The target is a DUF4176 domain-containing protein from Olsenella, possibly just one domain of it.

Target sequence: MGIGTTYLPIGSVVELKGGERPLMVAAVMARDGNSGRLWDYMGYPYPEGRRDVASDYFFDGDMIESLLHLGYFNDETMAFQSFLAEQEGEYRRQRKESRGEDRS

Starting binder sequence: DLSFKFSEDEKEVFSDMSKAINAIQRFIQNKNKGGDKKEAEEELRELKKFIEKMSSEDSETAKRIYGLFKAILDLL

Modelled complex:
């Protein structure tokens, strides 16, 4: 059971299941502008970071295999977690819609 | 503007959380370097102690902390 309904802090470095390189988490509840899809995370390749928009990798929490570094974590991080918890239901609804289930 | 801020009472919990965060970081670094297993076990013990303490607290803040750190533990 990975990071399901909670979110790693920005700056965390992870490896994805089947992935070839580490990613640094840079956003949560992120929209991929190319597809319009919503994802739990967006990250940049470690160690070089964001070089251009092709460096934006989108993924969900259940795709994470391991944690290589926990991002900076203070009381503001926990306040943000509370905000995300308030947004979770609406985010999940919008994410499902954004993934191109039938347009109906 | 976030509508949520920690209270003065919650700052004590945050002090304990900082120690757990440091233990997580040391565990990860130790694991990545193939380091001393006894040190890694000690760091994991500190993390598990904090998680258990949060599981016994009766607050929404403690429940969120528990959920997050439990999920982190599963990734270690």

All structures and binding effects described here were computed, and none was measured.

The first variant, F6V/F14V, left predicted affinity about the same. The binder's loop residue Phe6 had rested against target Asp75 and Met78, whereas Val6 only grazed Asp75. In helix 1, Val14 traded the contacts of Phe14 with target Asn74 and Asp75 for one with Met78. Neither ring seemed essential, and the starting sequence remained the working design.

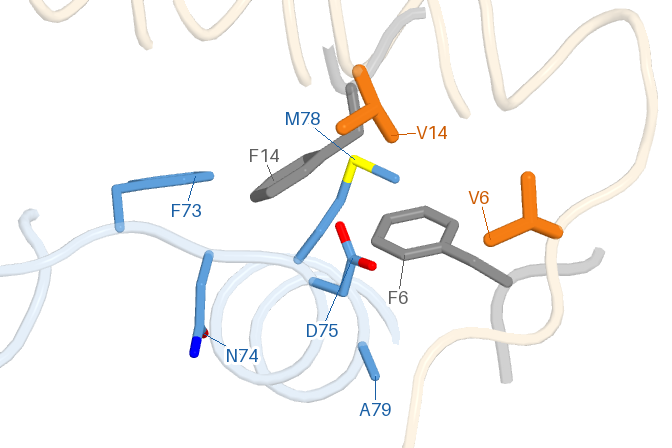
F6V and F14V near target Asn74, Asp75 and Met78, with old side chains in gray, new ones in orange and target residues in blue. Only one of the repeated predictions is pictured each time, with dashes for its possible hydrogen bonds; the description keeps to bonds found in a majority of the models.

With F4L/I72E, predicted affinity fell sharply. The binder's Phe4 had lain against target Ala79, and Ile72, in helix 3, had lightly touched target Leu8, Leu67 and Leu70. The variant could not be placed reliably. A carboxylate among three leucines would be costly to strip of water, a plausible cause, although the loop edit may have contributed.

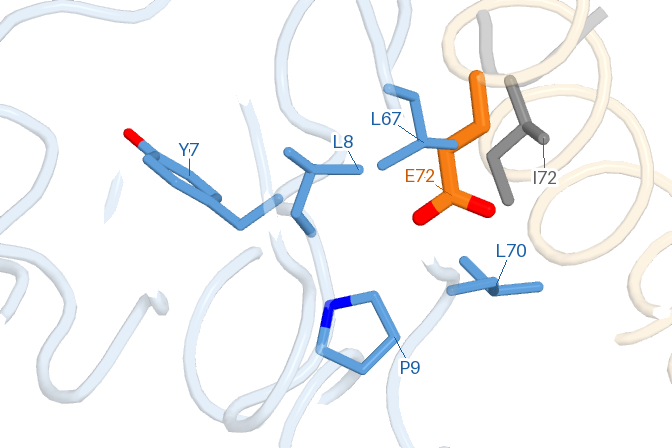
I72E beside target Leu8, Leu67 and Leu70.

The calculation disfavored F14E/L75Y. Glu14 brought a negative charge close to target Asp75, where phenylalanine had been neutral. In helix 3, the binder's Leu75 had contacted target Ile64 and Leu67; Tyr75 met Leu8 and Ile64 and formed a backbone hydrogen bond with Leu67. Charge repulsion may have outweighed these additions, and the binder's loop also lost contacts with target Met78 and Phe80.

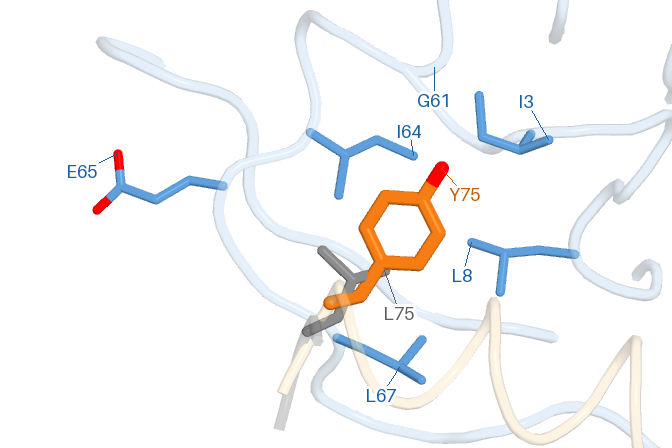
L75Y near target Leu8, Ile64 and Leu67.

Predicted affinity dropped with Q25Y/I28V, both in helix 1. Tyr25 lay against target Leu70 and Phe73, where glutamine had only brushed Leu70. The shorter Val28 touched Leu70 in place of the Leu67 reached by isoleucine, and the binder's Met17 lost target Phe73. The new aromatic contacts apparently did not make up for the rearrangement.

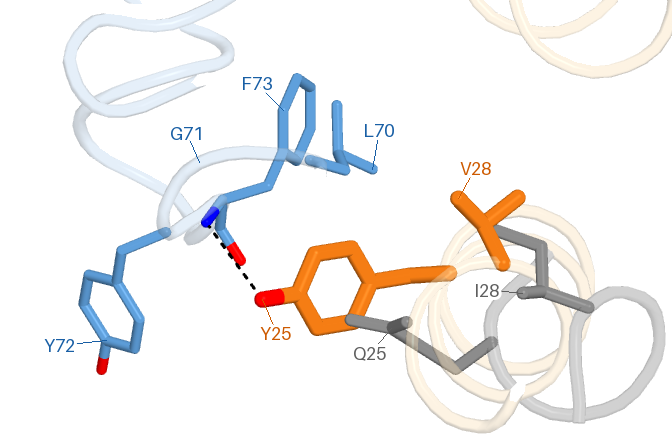
Q25Y and I28V near target Leu70 and Phe73, with the old binder laid onto the new pose.

L2I/I24D was strongly disfavored by the calculation. The binder's Leu2 had contacted target Phe80 and Phe83, and Ile24 had leaned on target Leu70. No dependable binding arrangement emerged. Aspartate was the likelier cause, since it puts charge against a hydrophobic side chain and supports helices poorly, but the edits were not separated.

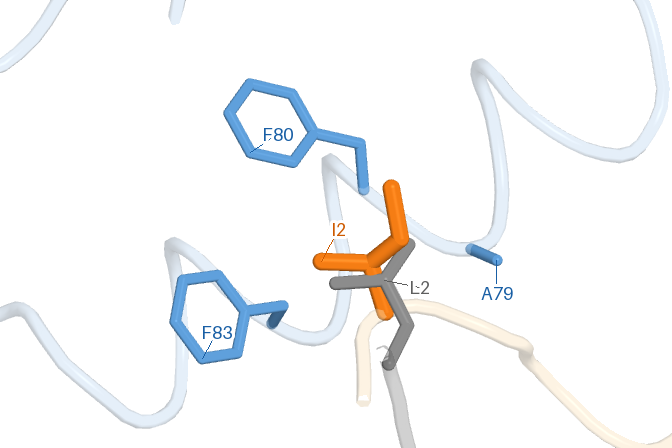
L2I near target Ala79, Phe80 and Phe83.

F4Y/L68A lowered predicted affinity. Besides adding a hydroxyl to the ring that had met target Ala79, it shortened the binder's Leu68, which had spanned target Thr6 and Phe73 from helix 3. Alanine would probably leave a gap there, though the modelled complex was too uncertain to show it.

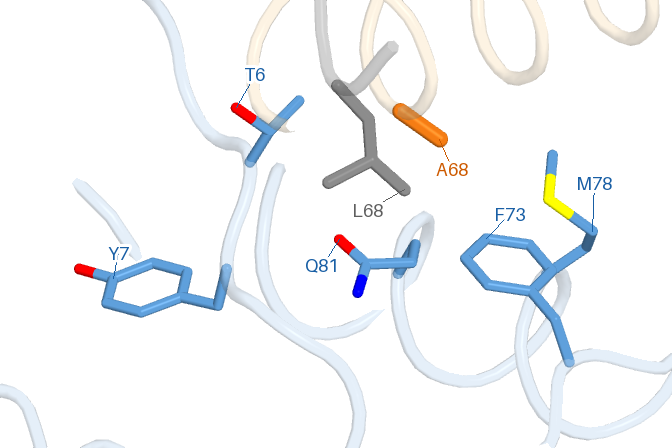
L68A near target Thr6 and Phe73.

For I24Y/I28P, predicted affinity again fell. The two binder isoleucines had contacted target Leu70 and Leu67, respectively, and neither replacement kept a steady contact. The binder shifted, gaining some contacts along helix 1 and losing others with target Asp75 and Phe80. Proline lacks the amide hydrogen that a helix needs, so it may have distorted this segment, while tyrosine may have been too bulky.

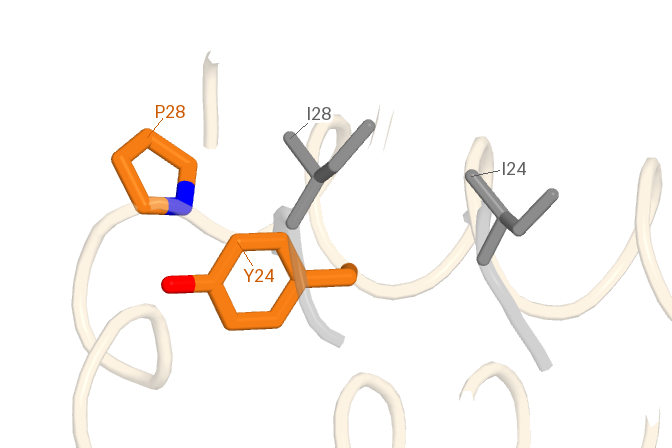
I24Y and I28P, with the old binder laid onto the new pose and no target residue close enough to draw.

The calculation favored F6V/Q25R. Where the binder's Gln25 had barely reached target Leu70, Arg25 hydrogen-bonded to the backbone of Leu70 and Gly71. Arginine's length and multiple donors suit the exposed carbonyls of a loop. Val6 had no lasting target contact, while the binder's Ile21 gained one with Leu70. Because F6V had also appeared in a neutral pair, arginine seemed the likelier source of the gain. Both edits entered the working design.

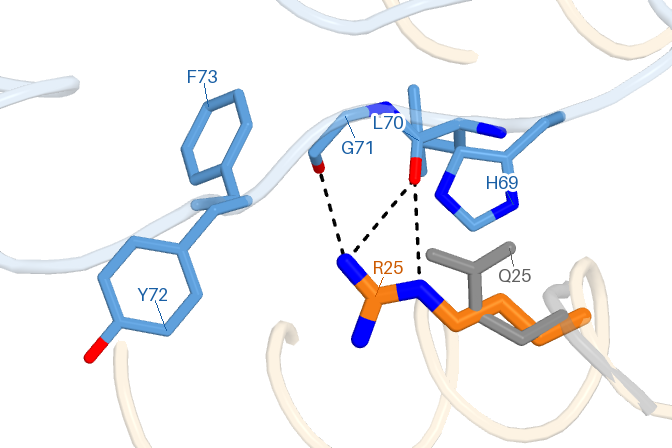
Q25R beside target Leu70 and Gly71.

Predicted affinity declined with L2N/F4Y. By now the binder's Leu2 only skimmed target Ala79, and Phe4 only skimmed Asp75 and Ala79; neither replacement held a contact. The binder's Ala71 lost target Met1, while Glu10 gained Met78. These small changes did not clearly explain the decline.

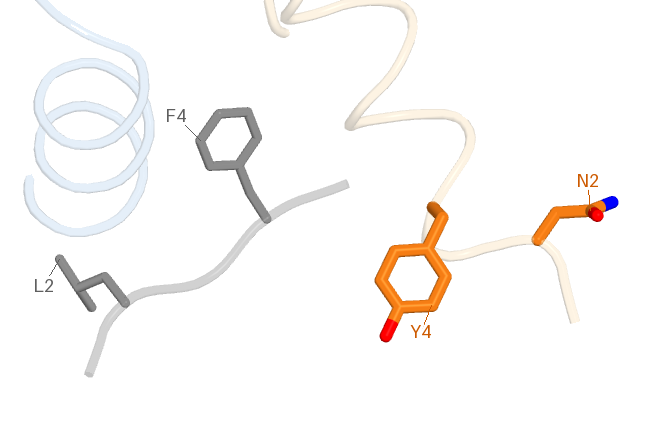
L2N and F4Y, with the old binder laid onto the new pose and no target residue near enough to draw.

I72K/L75M brought a steep fall in predicted affinity. In the working design, Ile72 sat among target Leu8, Leu67 and Leu70, and Leu75 met target Ile64, Ser66 and Leu67. The variant's placement was unreliable. Both charges had now been tried at binder position 72 with similar results, suggesting a need for a nonpolar side chain, though each came with a second edit.

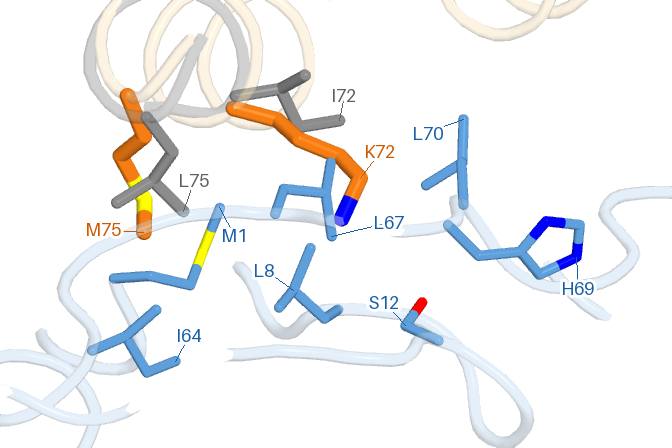
I72K and L75M near target Leu8, Ile64, Leu67 and Leu70, with the variant laid onto the earlier design's pose.

R25E/R64M made no appreciable difference to predicted affinity. Glu25 lost arginine's hydrogen bonds to the target backbone. In helix 3, Met64 gave up a hydrogen bond to target Ser82 but settled against Met78 and Gln81, and the binder's Leu68, Phe69 and Leu75 each gained an interaction. These gains may have offset the losses, so the arginines were not indispensable as a pair. The working design kept both.

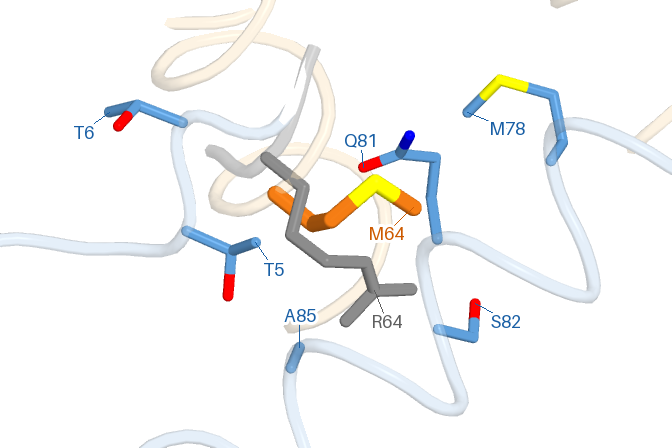
R64M near target Met78, Gln81 and Ser82.

The calculation heavily disfavored R25L/I28A/L68E. These edits removed the hydrogen-bond donors of the binder's Arg25, shortened Ile28 where it met target Leu67 and Leu68, and introduced a charge facing target Thr6 and Phe73. No trustworthy complex was obtained. Since losing Arg25 had just been tolerated, the two lost hydrophobic side chains were the more plausible explanation.

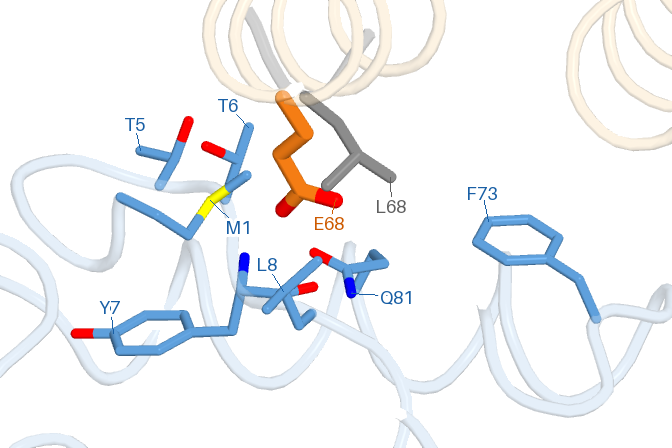
L68E near target Thr6 and Phe73, with the variant laid onto the earlier design's pose.

Predicted affinity held level with F14V/K19E. The binder's Phe14 had only grazed target Asp75, and Val14 again found Met78. Position 19, also in helix 1, made no persistent target contact as lysine or glutamate, which may be why the charge reversal was tolerated. Neither edit was retained.

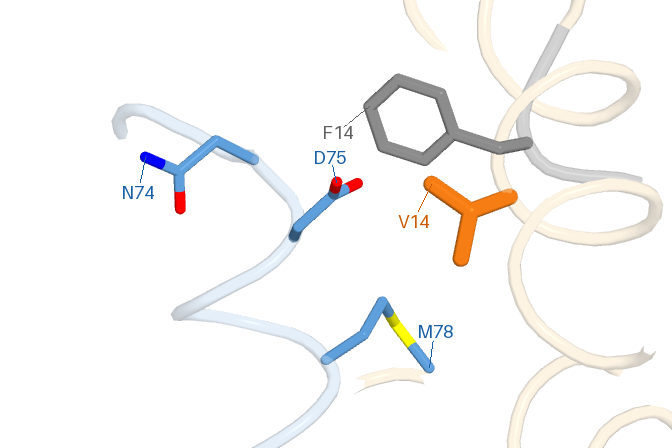
F14V near target Asn74, Asp75 and Met78.

With I21V/N32Q/A71L, predicted affinity rose. Val21 preserved the contacts of isoleucine with target Leu70 and Phe73. Gln32, one methylene longer than the unengaged asparagine, reached the backbone of target Leu68 with a hydrogen bond. In helix 3, Ala71 had touched only target Met1, whereas Leu71 nestled against Thr6, Tyr7 and Leu8. The binder's Leu68, Phe69 and Leu75 also gained contacts. Extra reach and fuller packing probably both helped, and all three edits were carried forward.

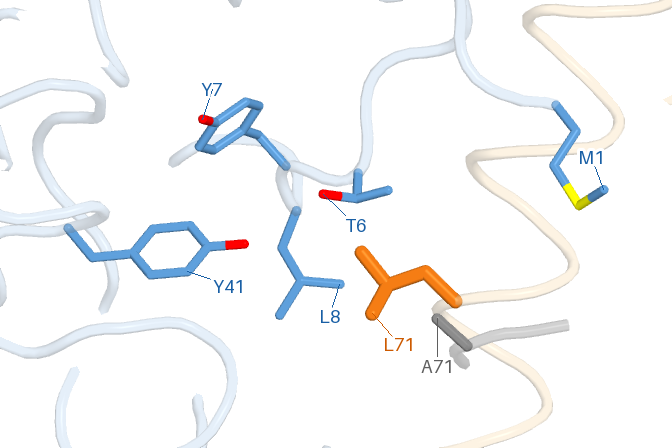
A71L beside target Met1, Thr6, Tyr7 and Leu8.

L2P/G67A was favored by the calculation. Pro2 gave up the contact that leucine had made with target Phe80, while binder Ala67 touched target Thr6, which glycine had not steadily reached. Alanine also stabilizes a helix better than glycine does, so it may have firmed up helix 3, although a contribution from proline could not be excluded. The pair joined the working design.

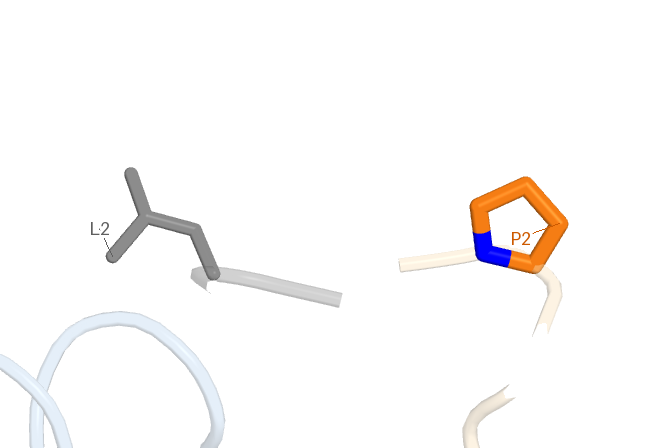
L2P, with the old binder laid onto the new pose and no target residue within drawing range.

Predicted affinity fell a long way with I65Q/L75S. The binder's Ile65 had contacted target Met78, and Leu75 had met target Leu8 and Ile64 while forming a backbone hydrogen bond with Leu67. The binder adopted a different pose, with Gln65 touching target Thr5 and hydrogen-bonding to Thr6, and Ser75 touching only Leu67. The new polar bonds apparently could not replace two hydrophobic anchors in helix 3.

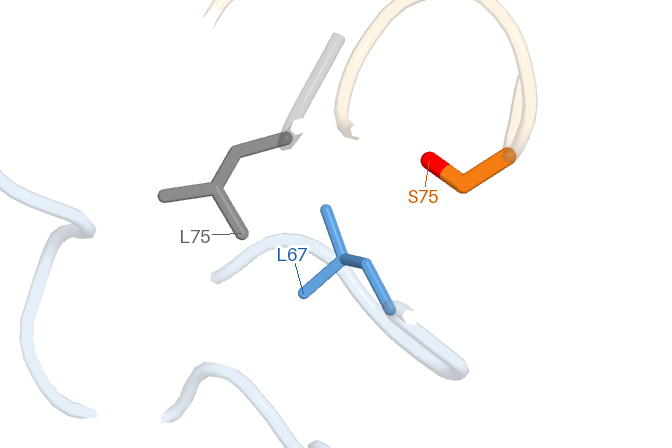
L75S beside target Leu67, with the old binder laid onto the new pose.

The best design overall was therefore L2P/F6V/I21V/Q25R/N32Q/G67A/A71L. Its predicted affinity was far above that of the starting binder, and its interface was modelled with confidence.

Final binder sequence: DPSFKVSEDEKEVFSDMSKAVNAIRRFIQNKQKGGDKKEAEEELRELKKFIEKMSSEDSETAKRIYALFKLILDLL

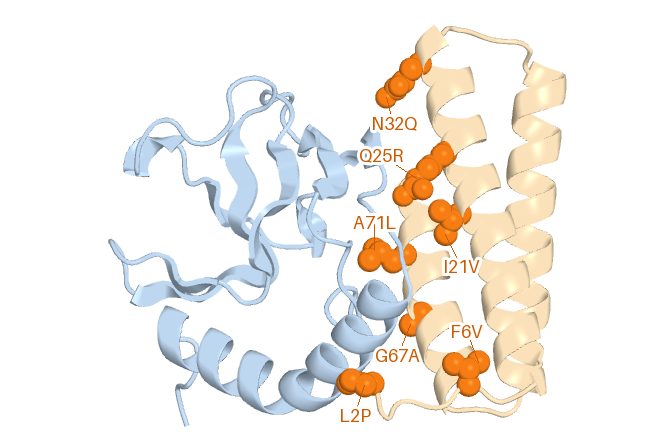
The whole final complex, with the target in pale blue, the binder in pale orange and side chains that differ from the start as orange spheres.

The predictions favored a binder that covered the target's hydrophobic surface with helices 1 and 3. In helix 1, nonpolar Met17, Val21, Ile24 and Ile28 together met target Leu67, Leu68, Leu70, Phe73 and Met78. In helix 3, Ile65, Leu68 and Phe69 covered target Met78 and Phe73, Ile72 met Leu70, and Leu75 met Leu8 and Ile64. Alanine at binder position 67 and leucine at 71 extended the packing over the target loop from Thr6 to Leu8.

Long hydrogen-bond donors suited the margins, with binder Arg25 and Gln32 reaching the target backbone and Arg64 reaching Ser82, though the arginines could be exchanged together without predicted loss. Binder positions 6, 14 and 19 tolerated some change, but an acid at 14, beside target Asp75, was suspect. With the caution that every edit was tried in combination, the predictions argued against charge at binder positions 24, 68 and 72, smaller side chains at 28 and 68, proline within helix 1, and polar replacements at 65 and 75.